# Designing a minibinder against an Acidocella TlpA protein

A tryptophan in a target loop offered a broad aromatic surface at one end of this site, beside a strand available for backbone pairing. The target was a TlpA disulfide reductase family protein from Acidocella sp.

Target sequence: MSALGNRAWADEALIGADQAWGQLNPPLPLKGLKFFHPDGTPGSLDEFAGRVVVVNLWATWCPSCKIELPSLNRLAARIKPFGGVVLAISIDDQGMDAVAPFIKAHGYQNLHVATDADGADLDLLGADGIPATVVLRPDGRAVVALEGGADWDTDAVVAFLQKLAGPQKAPVASKSVQGV

Starting binder, 67 residues: PLSPEKRERLEELLREFKEEMAKNGRKIIGVYEDNPDIIEDMFKALKGESEKLQEIRERFSEEVRAQ

Here is the predicted structure of the unmutated complex.
């Protein structure tokens, strides 16, 4: 039961499930989110700038993941028209050697598949297990992070993600904190 | 900054959300949105999913127990 930094926590509502509002929870350190493309090159969330992203941590051996993956694959197709993406990061320690045949066997072509074979992203998100999901706004900030399986392919989820996608572009200060 | 009424509403909504997710075997790691309307939309979206997934999990569990 470790408290976060005294100042941010003491001056604001509790963070996470036990916290009150008044200020956003301390930001997830999503810049540290680690994943590799199927070709082994490192990935970055910057690749998805301007898009709503459903980040899903999973593994081929995870029963609850296997139950929800069909709905995630269908969701990915339904959110693509407004720029949404499902970034499916496997924590299989064999990486794509385990993941590639699994994706092929099940026909999960709509997922943006990636790997984090070390499982580092679980700790980063504060997740105790998989499946774990984080919904990101087009500006890369998290909306919600949760553990456990879901049926993602519903009109309500699609409408919610479309609302988060919002108008075309987030007002992003480019690379310059002093662009003026 | 949130008014006391909106803050109280957010806290109640988060409590309800956490309870509903737990009924379906899900755990909220964090909620990083402070707009109550967006949080309500999120809750409605995820609540419906929970019911369908719960039915699937119950059927699967019954099949395993029948061994």
């Amino acid at each position: 039961m470790s408290a976060l930094g005294n100042r941010a926590w003491a001056d604001e509502a509790l963070i996470g499930a036990d916290q009150a509002w008044g200020q956003l929870n301390p930001p997830l350190p999503l810049k540290g989110l680690k994943f590799f493309h199927p070709d082994g090159t490192p990935g970055s969330l910057d690749e998805f700038a301007g898009r709503v992203v459903v980040v899903n941590l999973w593994a081929t051996w995870c029963p609850s993941c296997k139950i929800e993956l069909p709905s995630l694959n269908r969701l990915a197709a339904r959110i693509k028209p407004f720029g949404g993406v499902v970034l499916a990061i496997s924590i299989d320690d064999q990486g794509m050697d385990a993941v590639a045949p699994f994706i092929k066997a099940h026909g999960y072509q709509n997922l943006h598949v990636a790997t984090d074979a070390d499982g580092a992203d679980l700790d980063l998100l504060g997740a105790d297990g998989i499946p774990a999901t984080v919904v990101l706004r087009p500006d890369g900030r998290a909306v919600v992070a949760l553990e456990g399986g879901a049926d993602w392919d519903t009109d309500a989820v699609v409408a919610f993600l479309q609302k988060l996608a919002g108008p075309q572009k987030a007002p992003v200060a480019s690379k310059s904190v002093q662009g003026v | 900054p949130l008014s006391p009424e909106k803050r109280e509403r957010l806290e109640e909504l988060l409590r309800e959300f956490k309870e509903e997710m737990a009924k379906n075997g899900r755990k909220i790691i964090g909620v990083y949105e402070d707009n109550p309307d967006i949080i309500e939309d999120m809750f409605k979206a995820l609540k419906g999913e929970s019911e369908k997934l719960q039915e699937i999990r119950e059927r699967f569990s019954e099949e395993v127990r029948a061994q």

Every structure here was predicted, and every binding outcome was inferred from those predictions rather than measured.

Initially, several binder side chains surrounded that tryptophan, target W21. The binder's strand paired with target A145 and E147, and its second helix lay against target V144 and F160. Each variant was built on the best design so far, and its edits were dropped unless noted.

## 1. R26H and G30V

Binder loop residue R26 rested against target G148, and strand residue G30 paired with the backbone of target A145. Together, the edits were predicted to disfavor binding.

H26 hydrogen-bonded to the target's G149 backbone, while V30 kept its pairing and added contact with target A8 and A145. The binder moved, however, and its V31 and Y32 lost target N25. A branched side chain replacing glycine may have crowded the strand, though neither edit was isolated.

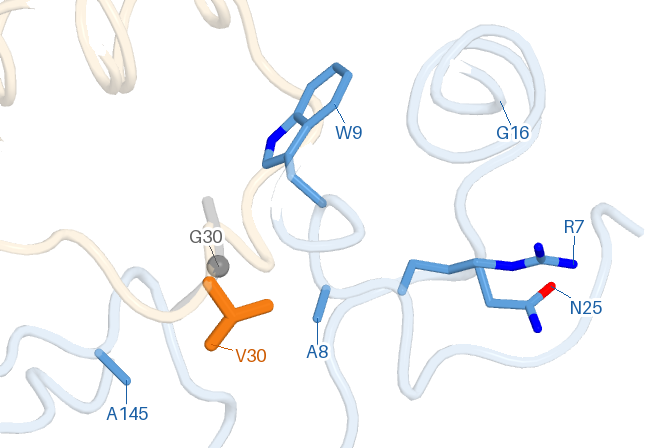
G30V near target A8, N25 and A145, with the old side chain gray, the new one orange and target residues blue. In every panel, a dashed line is a polar contact in that particular model; a bond that most other predictions lack is treated as absent in the text.

## 2. R7E and F17K

Neither R7 nor F17, in the binder's first helix, had a stable target contact. When both edits were introduced, the modelled complex was weaker.

The replacements made no lasting contact either, but the binder lost contacts with target N25 and W21. Exchanging phenylalanine for a charged residue may have disturbed the binder's own packing.

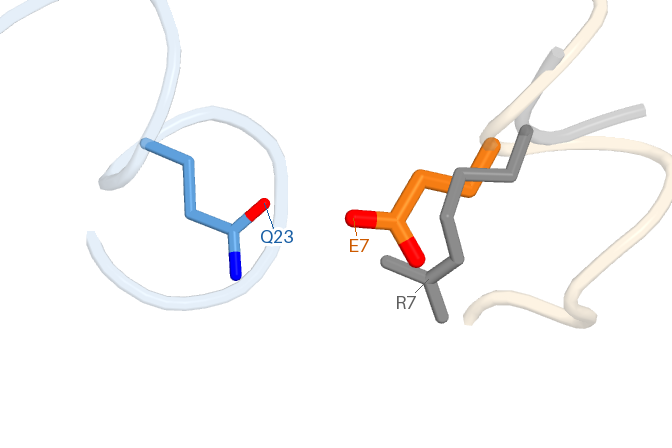
R7E near target Q23, with the old binder laid onto the new pose.

## 3. E8R

E8, also in the binder's first helix, had no regular target partner. With E8R, the binder was predicted to rank alongside the best design so far.

The binder settled differently, but R8 found no partner, which probably explains why reversing the charge mattered little.

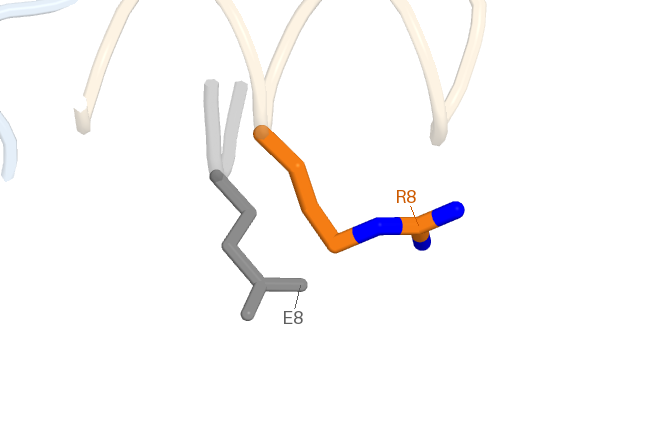
E8R, with no target residue close enough to be drawn.

## 4. R7I and K52Y

Binder R7 lacked a stable contact, whereas K52, in the third helix, formed a salt bridge with target D151. The pair had a neutral influence on predicted binding.

I7 remained unengaged, Y52 met target I67, and binder F17 reached target V144. The salt bridge was apparently dispensable, or the new contacts offset its loss.

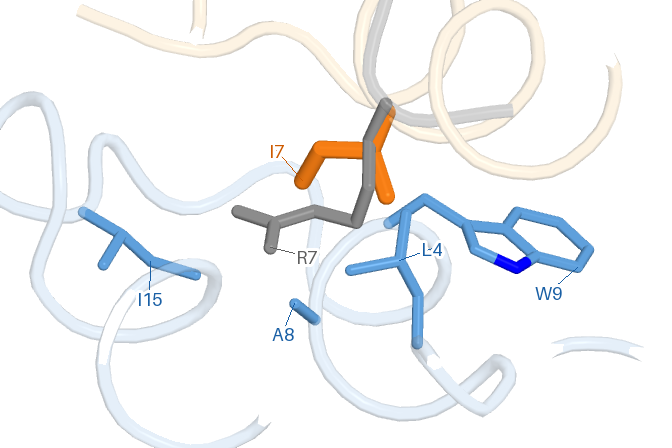
R7I near target L4, A8, W9 and I15, with the old binder laid onto the new pose.

## 5. L10I and E33M

L10, in the binder's first helix, touched target W21, and loop residue E33 formed a salt bridge with target R137. With these edits, the computed complex was far weaker.

I10 lost the tryptophan and M33 only grazed target G22. Binder D34 took over the salt bridge, but Y32 lost target N25 and V144. Either edit could have loosened this region.

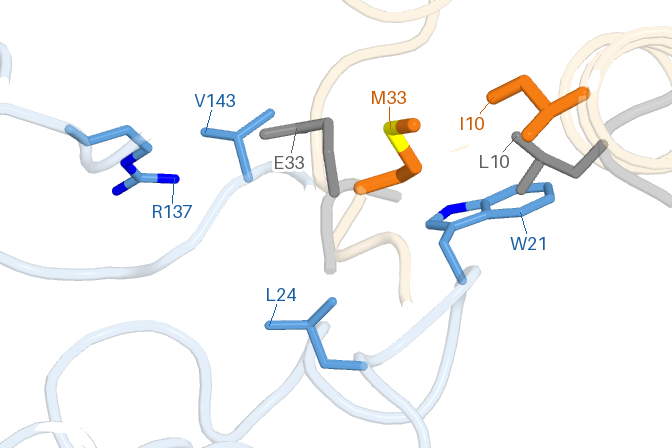
E33M and L10I near target W21, L24, R137 and V143.

## 6. E33L and L53F

Binder E33 paired with target R137, and L53, in the third helix, touched target A150. The variant was predicted to rank below the best design so far.

L33 made a backbone hydrogen bond with target N25, and F53 had no lasting contact. The binder moved, its D34 again reached target R137, and its L10 left target W21. Both hydrophobic replacements of E33 thus accompanied setbacks, suggesting that an acid suited the position, although neither was tested alone.

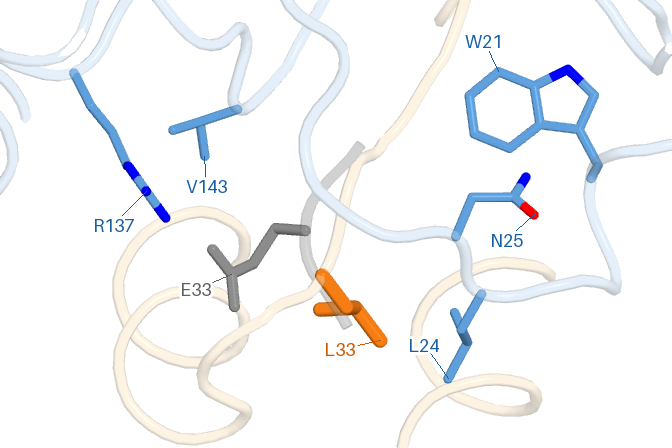
E33L near target W21, N25, R137 and V143.

## 7. M42K

M42, in the binder's second helix, lay against target V144 and F160. M42K was predicted to disfavor binding strongly.

The model could no longer place the binder reliably, so no new contacts could be assigned. Burying a charge against this hydrophobic patch was probably too costly.

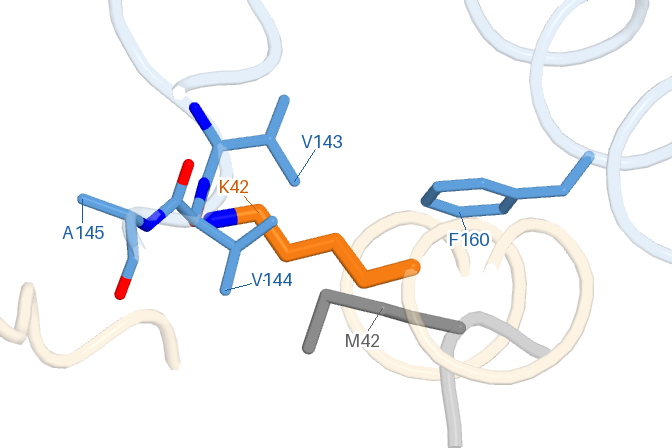
M42K near target V143, V144, A145 and F160, with the variant laid onto the earlier design's pose.

## 8. L10M

Binder L10 leaned against target W21. When L10M was introduced, the modelled complex was about as tight as before.

M10 kept that contact. A flexible hydrophobic chain apparently covered the ring about as well as leucine.

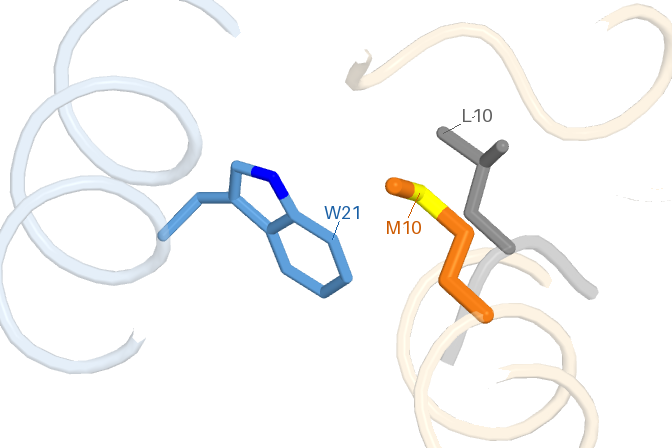
L10M beside target W21.

## 9. Y32W

Binder loop residue Y32 nestled among target N25, L28 and A142 through A145, bonding to the backbone of V143. With Y32W, the binder was predicted to rank level with the best design so far.

W32 retained these contacts and added hydrogen bonds to target P26 and R137. However, the binder moved, losing contacts with target G148 and W152, among others. The pocket seemed to accept either aromatic residue, with gains and losses balancing.

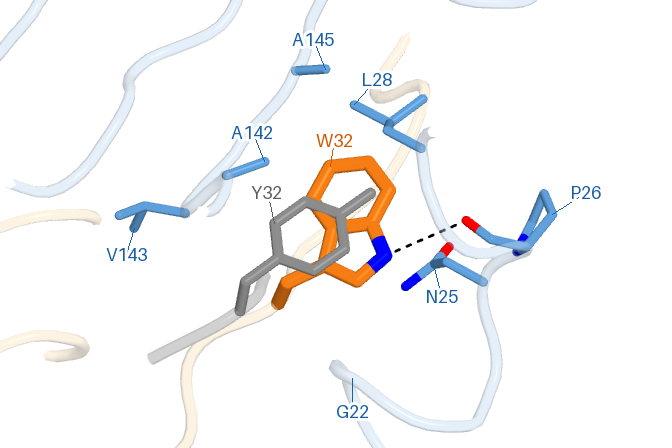
Y32W among target N25, P26, L28, A142, V143 and A145.

## 10. D34W

Binder loop residue D34 touched target W21. D34W had a neutral influence on predicted binding.

In a repositioned binder, W34 reached target L14 and A17 as well as W21. The contacts do not explain why this extra coverage brought no benefit.

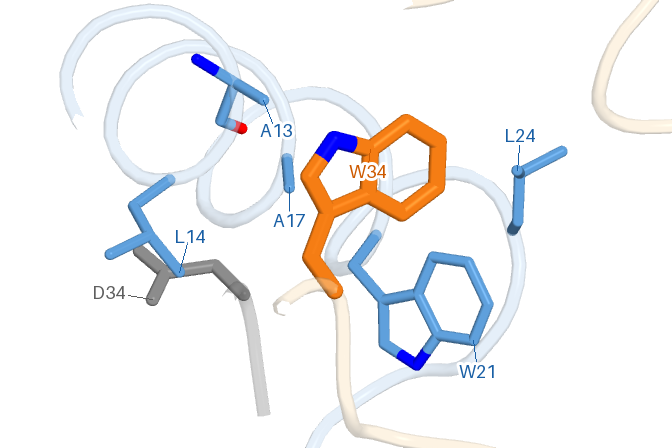
D34W near target L14, A17 and W21.

## 11. F17L and K52R

Binder F17 had no stable target contact, and K52 formed a salt bridge with target D151. When both were edited, the computed complex was weaker.

R52 preserved the bridge and L17 stayed unengaged, but the binder moved and its L46 lost target W152. Both replacements of F17 came in weaker pairs, hinting that its ring supported the binder's fold.

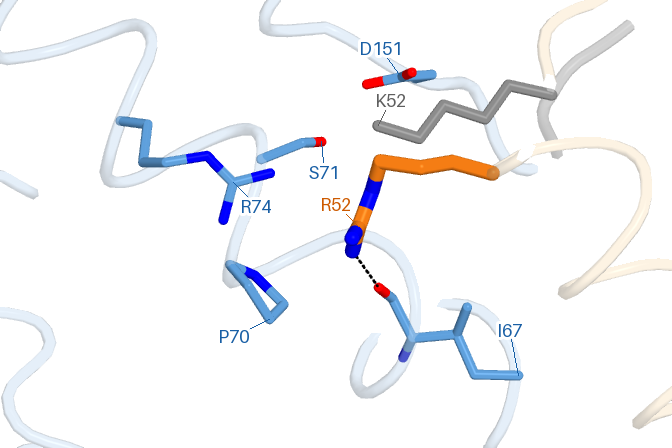
K52R near target I67, R74 and D151, with the old binder laid onto the new pose.

## 12. K18M

K18, in the binder's first helix, had no regular target partner. With K18M, the binder was predicted to rank far above the best design so far, and the edit was carried forward.

M18 made no stable contact either. The binder resettled, bringing its E11 against target W21 while giving up some contacts elsewhere. Removing a charge near hydrophobic target L24 may have helped, but the contacts do not explain so large a gain.

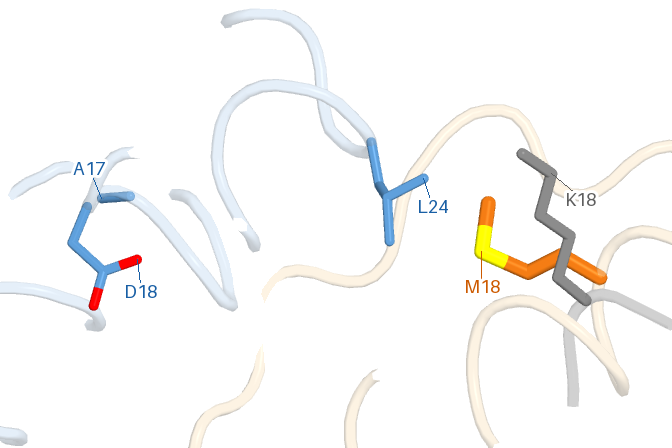
K18M near target A17, D18 and L24.

## 13. L14I and D41A

In the binder carrying K18M, first-helix L14 only brushed target W21, and second-helix D41 formed a salt bridge with target K163. The pair was predicted to favor binding, and both edits were kept.

I14 fitted against target W21 and L24, A41 met target F160, and binder E33 gained backbone hydrogen bonds to target W21 and V143. Better hydrophobic packing plausibly outweighed the lost bridge, though neither edit could be credited separately.

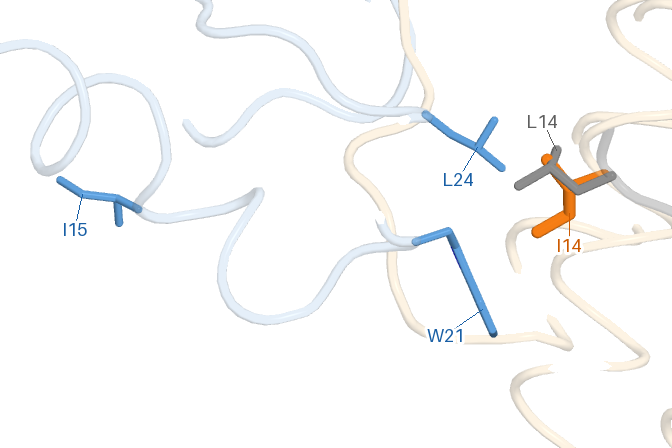
L14I near target I15, W21 and L24.

## 14. K27R and E33D

Binder strand residue K27 formed a salt bridge with target D128 and paired with the E147 backbone. Binder E33 engaged target R137, W21 and V143. With these charge-preserving edits, the modelled complex was weaker.

D33 kept the same partners, and R27 added a bridge to target E147 and a hydrogen bond to G126. The contacts leave the decline unexplained, although altered side-chain length and shape may have strained the fit.

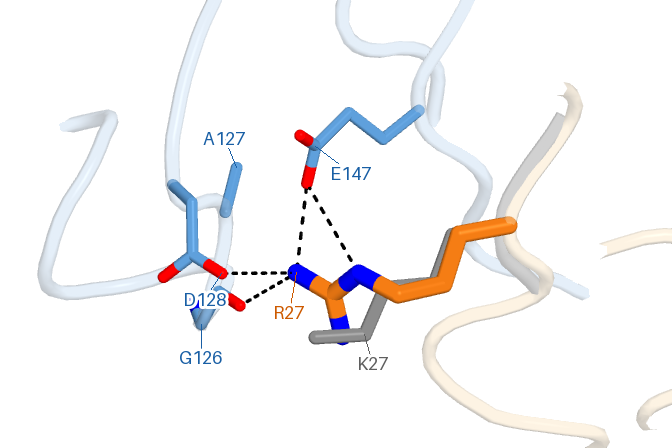
K27R near target G126, A127, D128 and E147.

## 15. I29A and V31M

In the binder's strand, I29 covered target G126, A127, A145 and L146, while V31 bonded to the backbone of target L24. The variant was predicted to rank far below the best design so far.

A29 retained only its backbone pairing with target A145, and M31 switched to target P27 and V143. The binder moved, and its L10 and E11 left target W21. Lost hydrophobic bulk and the removal of two strand-favoring branched residues may both have contributed.

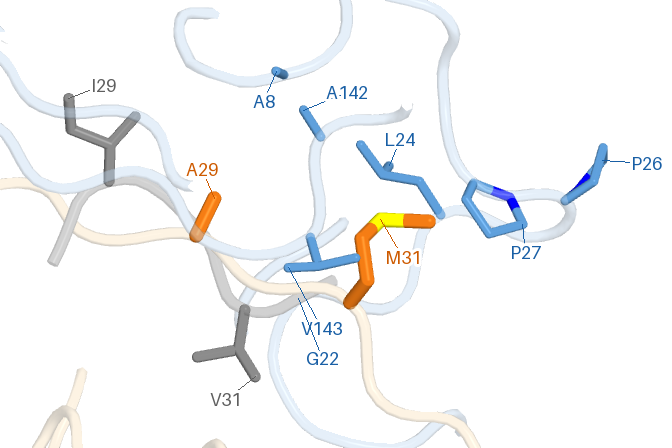
I29A and V31M near target L24, P27, A142 and V143.

## 16. L10I and R26K

Binder L10 touched target W21, while R26 now only skimmed target E147, G149 and A150. These edits were predicted to disfavor binding.

I10 still met the tryptophan and K26 remained peripheral, so the contacts offered no clear cause. L10I had appeared in an earlier weaker pair, making isoleucine suspect here without isolating its effect.

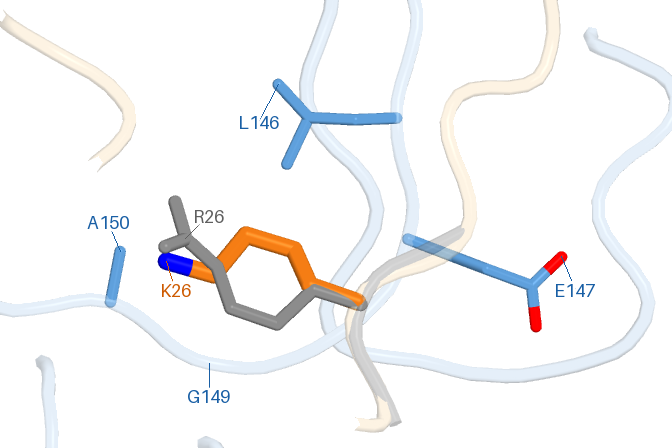
R26K near target L146, E147, G149 and A150.

## What the target wants from a binder

The best design overall carried L14I, K18M and D41A. It was predicted to bind far better than the start, with a confidently modelled interface in which binder M18 now touched target L24.

Final sequence: PLSPEKRERLEELIREFMEEMAKNGRKIIGVYEDNPDIIEAMFKALKGESEKLQEIRERFSEEVRAQ

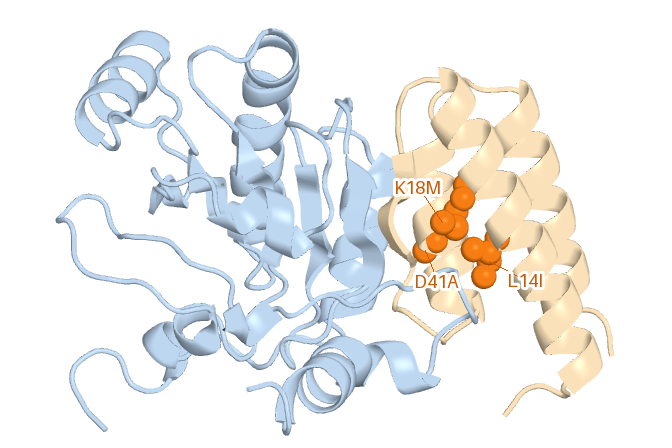
The final complex, with the target pale blue, the binder pale orange and side chains differing from the start as orange spheres.

The predictions favored hydrophobic cover for target W21 and L24 from the binder's first helix: leucine or methionine at position 10, isoleucine at 14 and methionine at 18. Along the target's strand, they favored backbone pairing through binder K27, I29, G30 and V31, followed by an aromatic residue at 32. Binder K27 and E33 supplied charges complementary to target D128 and R137. Against target V144 and F160, the predictions favored a nonpolar second-helix face, with M42 and, on paired evidence, A41.

The clearest thing to avoid was a positive charge at binder position 42. Paired edits also cautioned against shrinking binder I29, enlarging G30 or V31, replacing F17 or E33, and placing isoleucine at 10. Extra contacts alone did not ensure better predicted binding.